# Substitutions in a minibinder against a cupin domain-containing protein

Target, a cupin domain-containing protein from leotiomyceta: MVTFPPNSSTPPHTHAGAAVSAVVLEGTLLNKMNSEPTRVFEKGGSWFEAPGCHHVVSDNYSKEEPAKLLATLVVDTEVVETGGVEALVVFDDEYKDVRF

Starting minibinder: GFLIDIDETVRQDIPFEGISFTILIKNNRLRVLVDGKDIDASSSFVEEIYTVVRNGQEFLVIKLRYKGKDEALIIIMKNQ

Predicted complex (target, then binder):
């Protein structure tokens, strides 16, 4: 379960070839993948990220309320064994020095 | 299944390398499935289940050997 503080965002990234399921558990999230339009997801809303998906927008919609996300990833075991769980989020080059 | 603090019903299919994984939430319970079969510690295709904590997040890692493929299913869980 990933928690998004109010008025927070995650930089553009990929998931090391993983397929990703996301389900909103609380609050409201903005999501943009690849060249698709930004969409709004509320509690019970879900989306799928195919392997190679570029997650362009991953923001909490609210300036006042937190949001929570259930994230489930499927990936070749070698990815986790060689790079650990840290390897599952690969930020774009321009954002690799940013702390989260 | 796992208890989950959401009562909405959600089904999300996760196709990966010709295998179909499923996230199913119903009655405040999370189930994860591969080709319609529950994934749990007793499943013959489960090789290992462990947890990792990084930056206040808990990752549940399930290693699978299924249909000749070595795949990991990772669920990011609350542990704050």

All structures and outcomes here were predicted; nothing was measured.

## The sheet face and its loops

Under E17I+V52L, the binder's predicted affinity moved downward. Binder Ile17 removed a negative charge near target Asp76 but found no steady contact, while Leu52 rested on target Val85 as valine had. These contacts did not explain the loss, and the starting design remained the parent sequence.

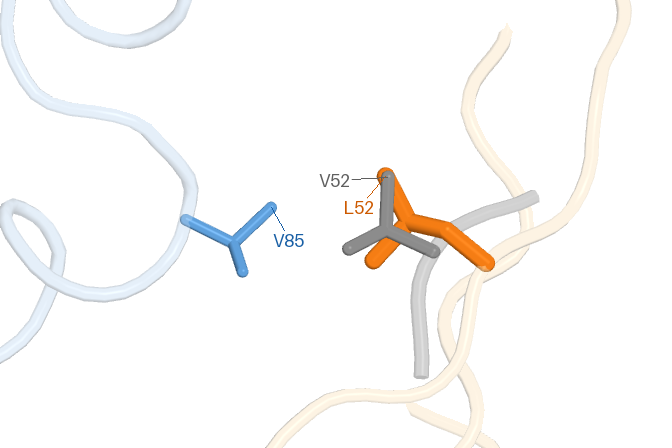
V52L beside target Val85, with the old side chain gray, the new one orange and target residues blue. Only one of the repeated predictions is pictured each time, with dashes for its possible hydrogen bonds; the text follows the consensus of the predictions, so the two can differ.

When F21Y+I23L was introduced into the parent sequence, modelled binding was essentially unchanged. Binder Tyr21 kept an aromatic ring against target Val74, and Leu23 reached target Leu70 as well as Thr72. Neither conservative substitution was kept.

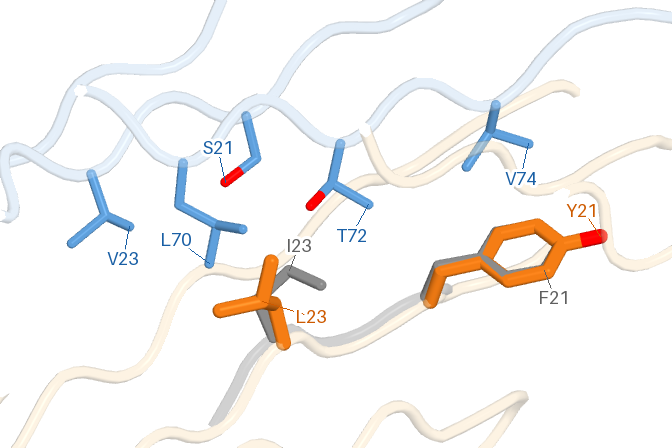
F21Y+I23L with target Leu70, Thr72 and Val74.

All told, the I75F candidate was predicted to bind more weakly and was dropped. Binder Ile75, in strand 6, had only grazed the target. Phenylalanine settled against target Thr72, but packing on target Met1, Ala19 and Val74 was lost elsewhere, suggesting that the ring disturbed the surrounding fit.

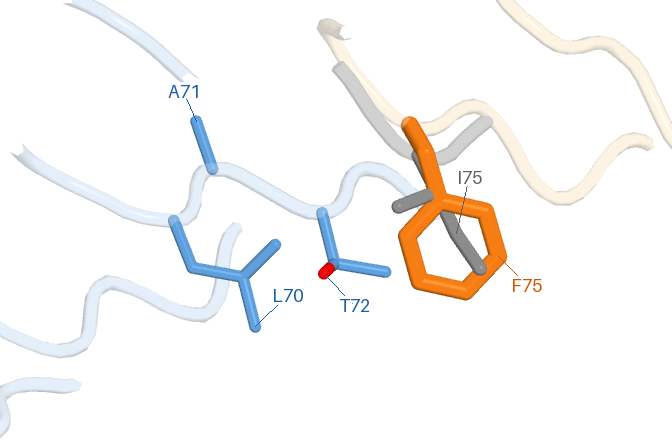
I75F with target Leu70, Ala71 and Thr72.

Under I6L+I23T, computed affinity hardly moved, and the parent sequence stood. Binder loop residue Leu6 retained target Leu25 and Lys43 and added Gly44. Binder Thr23, branched like isoleucine but smaller and polar, still lay against target Thr72.

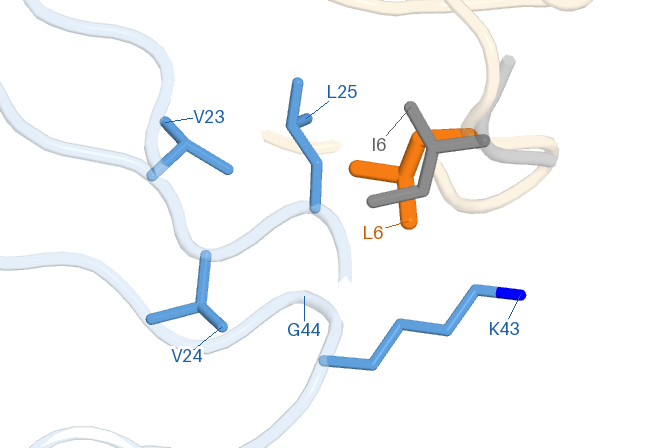
I6L with target Leu25, Lys43 and Gly44.

When I6A+E8Q was introduced, predicted binding stayed about level, and the pair was set aside. The short binder Ala6 lost target Leu25 and Lys43, while Gln8 moved onto target Leu25 and hydrogen-bonded to its backbone. One change may have offset the other.

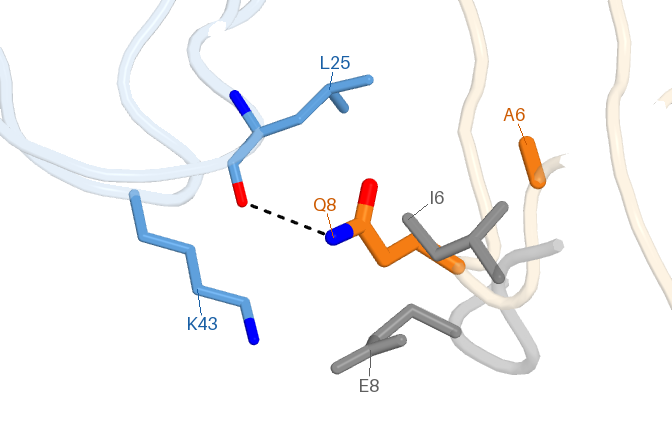
I6A+E8Q with target Leu25 and Lys43, the old binder laid onto the new pose.

## Strand 6 and the target backbone

Overall, the M77I candidate bound no differently in the prediction and was not retained. Binder Met77 had only brushed target Met1, whereas Ile77 made a backbone hydrogen bond with it. Binder Lys78 meanwhile lost its packing there.

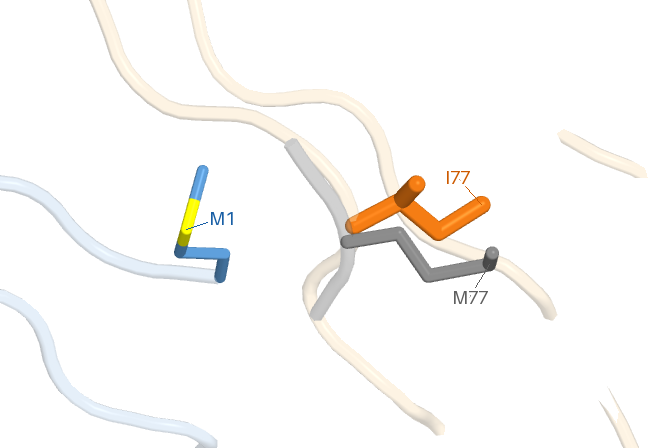
M77I beside target Met1.

Under I14V+M77P, expected affinity held roughly steady, so neither substitution was adopted. The smaller binder Val14 kept target Ala19 and Phe48 but lost Ser21 and Val74. Binder Pro77 gained a backbone hydrogen bond to target Met1.

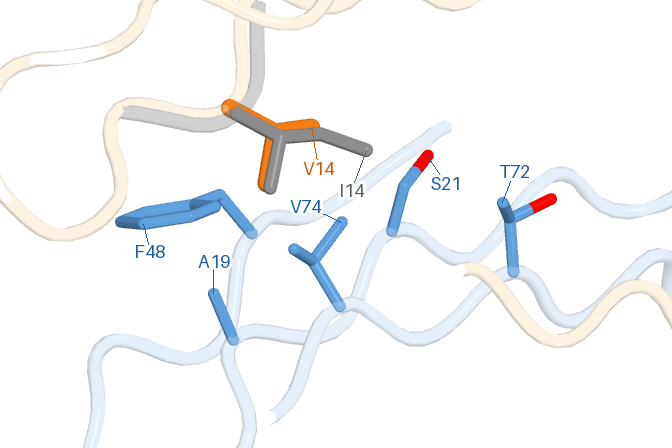
I14V with target Ala19, Ser21, Phe48 and Val74.

When L73D+K78I was introduced, predicted binding improved, and this candidate became the parent sequence. Binder Leu73 had rested on target Thr72 and Val74; Asp73 instead paired with the backbone of target Val75, hydrogen-bonded to Thr77 and touched Val80. Binder Ile78 removed a positive charge near target Lys68 and bonded to the backbone of target Met1.

Strand 6 had slipped by one residue: binder Glu71, Asp73 and Ile75 took over the backbone pairings of Asp70, Ala72 and Ile74. The new register, the polar partner for aspartate and the reduced repulsion may all have helped, but neither substitution was tested alone.

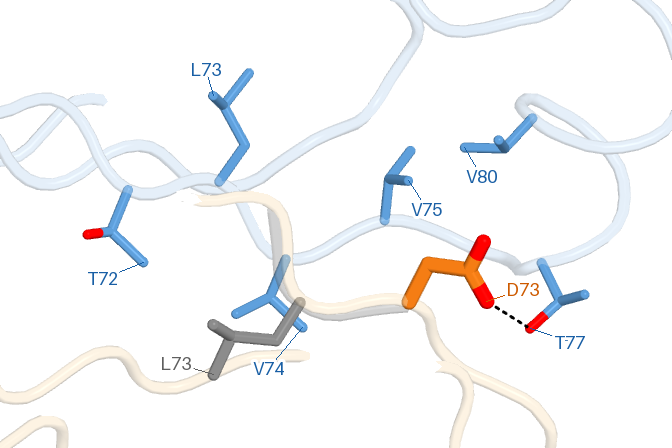
L73D with target Thr72, Val74, Val75, Thr77 and Val80.

On balance, the I78F candidate was computed to bind far more weakly and was discarded. Binder Phe78 scarcely reached target Met1, whose backbone bond passed to binder Asn79, and Gln80 lost its bond to target Thr3. The bulky ring probably unsettled a strand end that suited β-branched isoleucine.

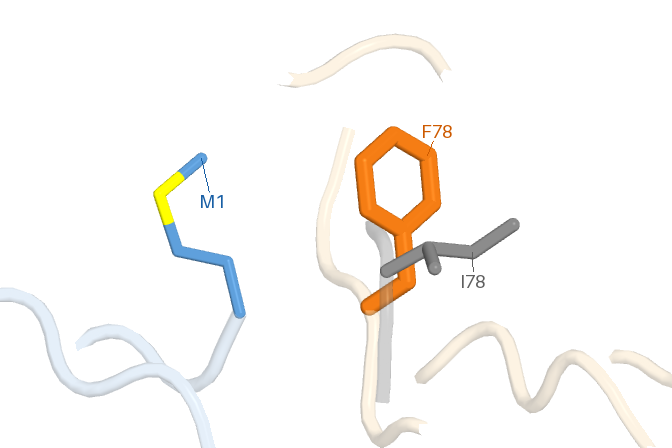
I78F beside target Met1.

## The hydrophobic patches and the strand ends

Under F16Y, modelled affinity did not appreciably move, and phenylalanine stayed. Binder Tyr16, in strand 1, kept the ring against target Pro51, Val74 and Val75, lost Ala19 and added hydrogen bonds to Asp76. Those bonds may merely have replaced bonds to water.

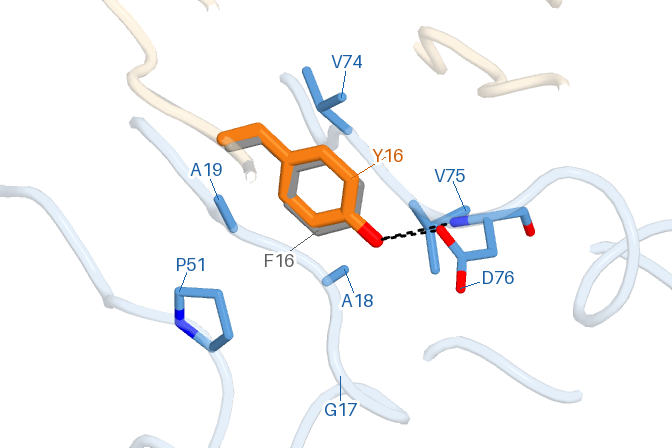
F16Y with target Ala19, Pro51, Val74, Val75 and Asp76.

When I23M+F59V was introduced, predicted binding was greatly weakened, and the pair was rejected. Binder Met23 touched target Val23 in addition to Thr72, and the smaller Val59 still met target Val85. Binder Val10 lost target Leu70, and Gln12 lost its bond to the target Ser21 backbone. Strand 1 may have been displaced, though neither substitution could be singled out.

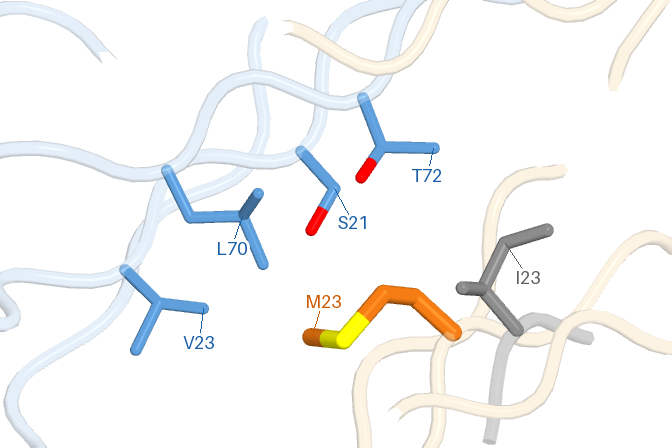
I23M with target Ser21, Val23, Leu70 and Thr72.

All told, the I78L+N79L candidate was expected to bind much more weakly and went no further. Binder Leu78 lost the backbone bond to target Met1, and Leu79 only skimmed target Met1 and Val2. Like phenylalanine, leucine lacks a β-branch, so shape plausibly mattered more than hydrophobicity at position 78.

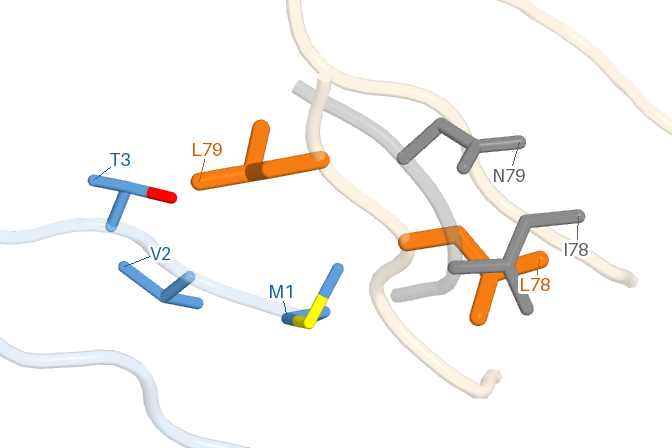
I78L+N79L with target Met1, Val2 and Thr3.

Under F21N+I76E, computed affinity fell sharply, leaving the parent sequence in place. Binder Asn21 still met target Val74 and Glu76 still met target Thr72, but the pose shifted. Partly burying an amide and a charge where nonpolar groups had been was a likely cost.

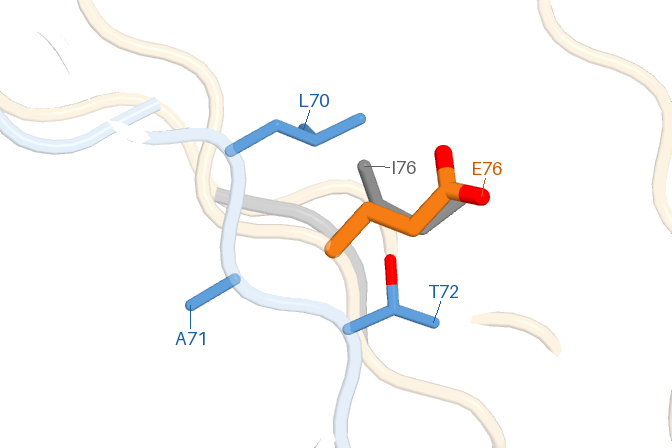
I76E with target Leu70, Ala71 and Thr72.

When F16E+E17Y was introduced, modelled binding was severely weakened, and the candidate was dropped. Binder Glu16 kept target Pro51 but lost Ala19, Val74 and Val75. In a shifted pose, binder Tyr17 reached those valines and bonded to the target Gly17 backbone. A neighboring ring apparently could not replace the one at position 16.

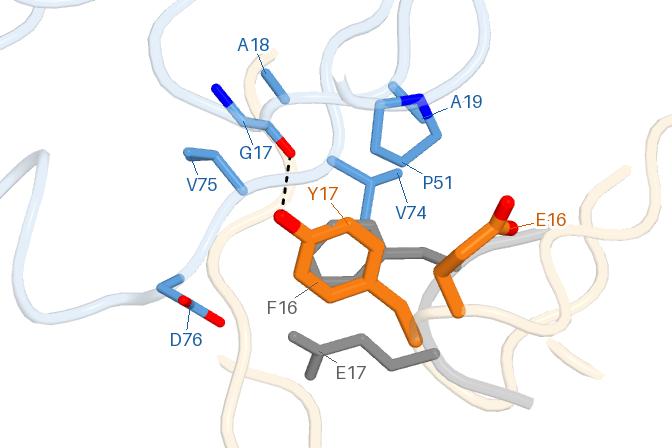
F16E+E17Y with target Gly17, Ala19, Pro51, Val74 and Val75.

Overall, the Q80W candidate was predicted to bind about as well as the parent sequence, which was retained. The binder's terminal Gln80 had hydrogen-bonded to the target Thr3 backbone, while tryptophan only grazed target Met1 and Leu70. Neither contact seemed to count for much.

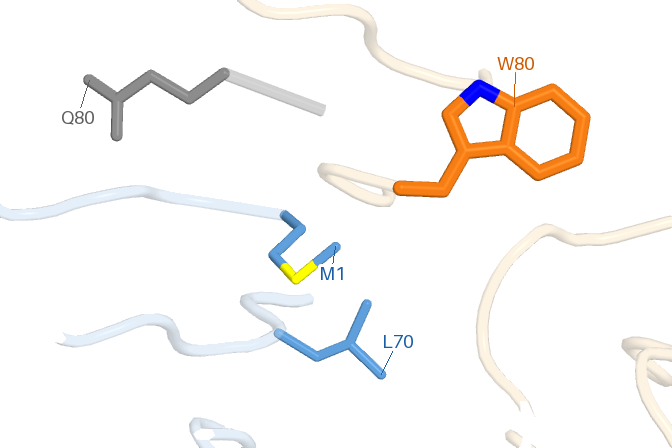
Q80W with target Met1 and Leu70, the old binder laid onto the new pose.

Under E71M+N79V, expected affinity dropped steeply, and both substitutions were discarded. Binder Met71 kept its backbone bond to target Thr77 but lost the packing there. Binder Val79 paired with the backbone of target Met1 and Val2, where asparagine had made little contact. The binder's strand 1 again lost contacts with target Ser21 and Leu70, which may have outweighed that gain.

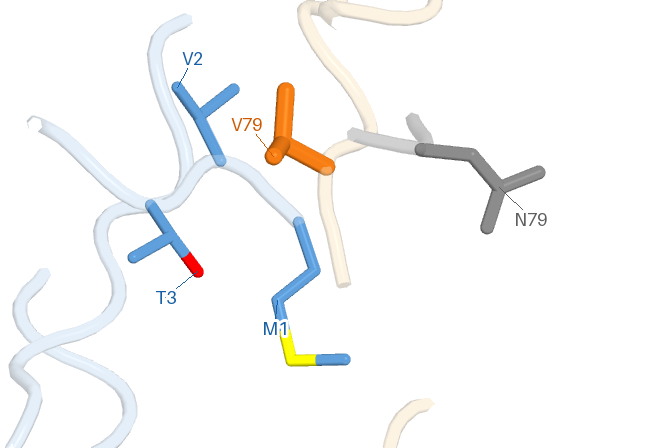
N79V with target Met1, Val2 and Thr3.

## The paired strand and the charged rim

When M77P was introduced, predicted binding improved, and the substitution joined the parent sequence. In the slipped register, binder Met77 had bonded to the backbone of target Met1 and Ala71 and packed against Val2, Ala71 and Leu73. Proline, which has no backbone NH, kept only the Met1 bond and the Val2 packing.

The contacts did not explain the gain, though proline's rigidity may have held the strand in a suitable shape. M77P had made no clear difference alongside I14V in the original register, so its benefit probably depended on context.

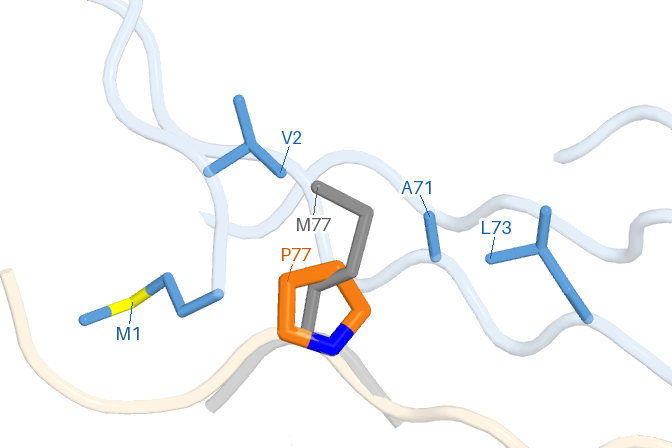
M77P with target Met1, Val2, Ala71 and Leu73.

On balance, the F21R+I75T candidate was modelled as binding far more weakly and was rejected. Binder Phe21 had covered target Val74, while Ile75 had paired with target Leu73 and leaned on Leu88. The candidate could not be placed reliably, so its contacts were unknown; charged or polar groups presumably suited these nonpolar sites poorly.

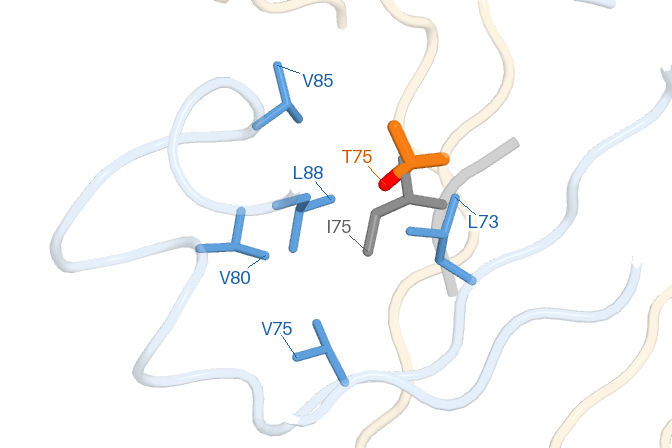
I75T with target Leu73, Val75 and Leu88, the candidate laid onto the earlier design's pose.

Under E8V+K63T, predicted affinity stayed about where it was, and the pair was not kept. Binder Val8 still touched target Leu25 but lost the salt bridge to Lys43, and binder Thr63 gave up the bridge to target Glu81. These charge pairs appeared dispensable.

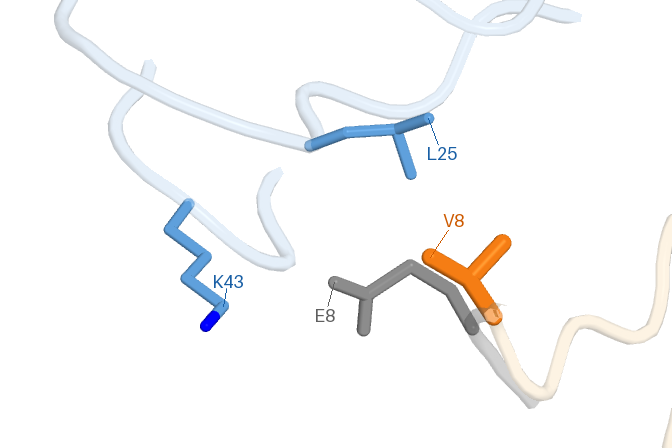
E8V with target Leu25 and Lys43.

## The interface as a whole

The best design carried L73D+M77P+K78I and was predicted, with a confident interface, to bind far more strongly than the start.

Final sequence: GFLIDIDETVRQDIPFEGISFTILIKNNRLRVLVDGKDIDASSSFVEEIYTVVRNGQEFLVIKLRYKGKDEADIIIPINQ

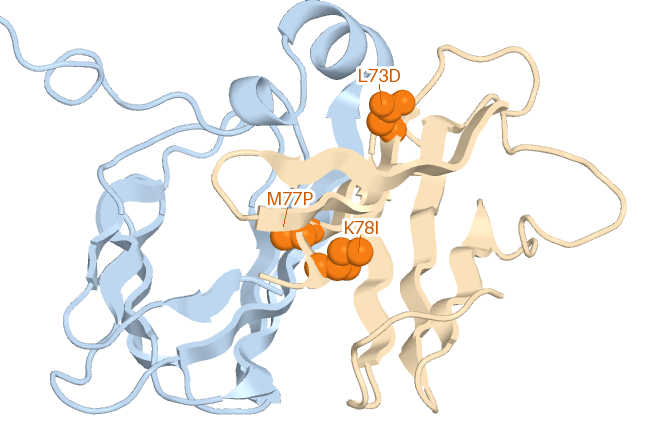
The final complex, target pale blue and binder pale orange, with side chains that differ from the start as orange spheres.

The predictions favored a binder strand paired with the target backbone: binder Glu71, Asp73 and Ile75 against target Thr77, Val75 and Leu73, and binder Pro77 against target Met1. In that register, they favored a short polar side chain at binder position 73, a hydrophobic one at 75, proline at 77 and isoleucine at 78. Beside the strand, they favored aromatic rings at binder positions 16 and 21 over the nonpolar patch around target Val74. Binder positions 8, 63 and 80 were more permissive.

The predictions disfavored phenylalanine at binder position 78 and, on evidence from paired substitutions only, leucine there and charged or small polar residues at 16, 21, 75 and 76. Added local contacts did not reliably raise predicted affinity, particularly when strand 1 lost its contacts with target Ser21 and Leu70.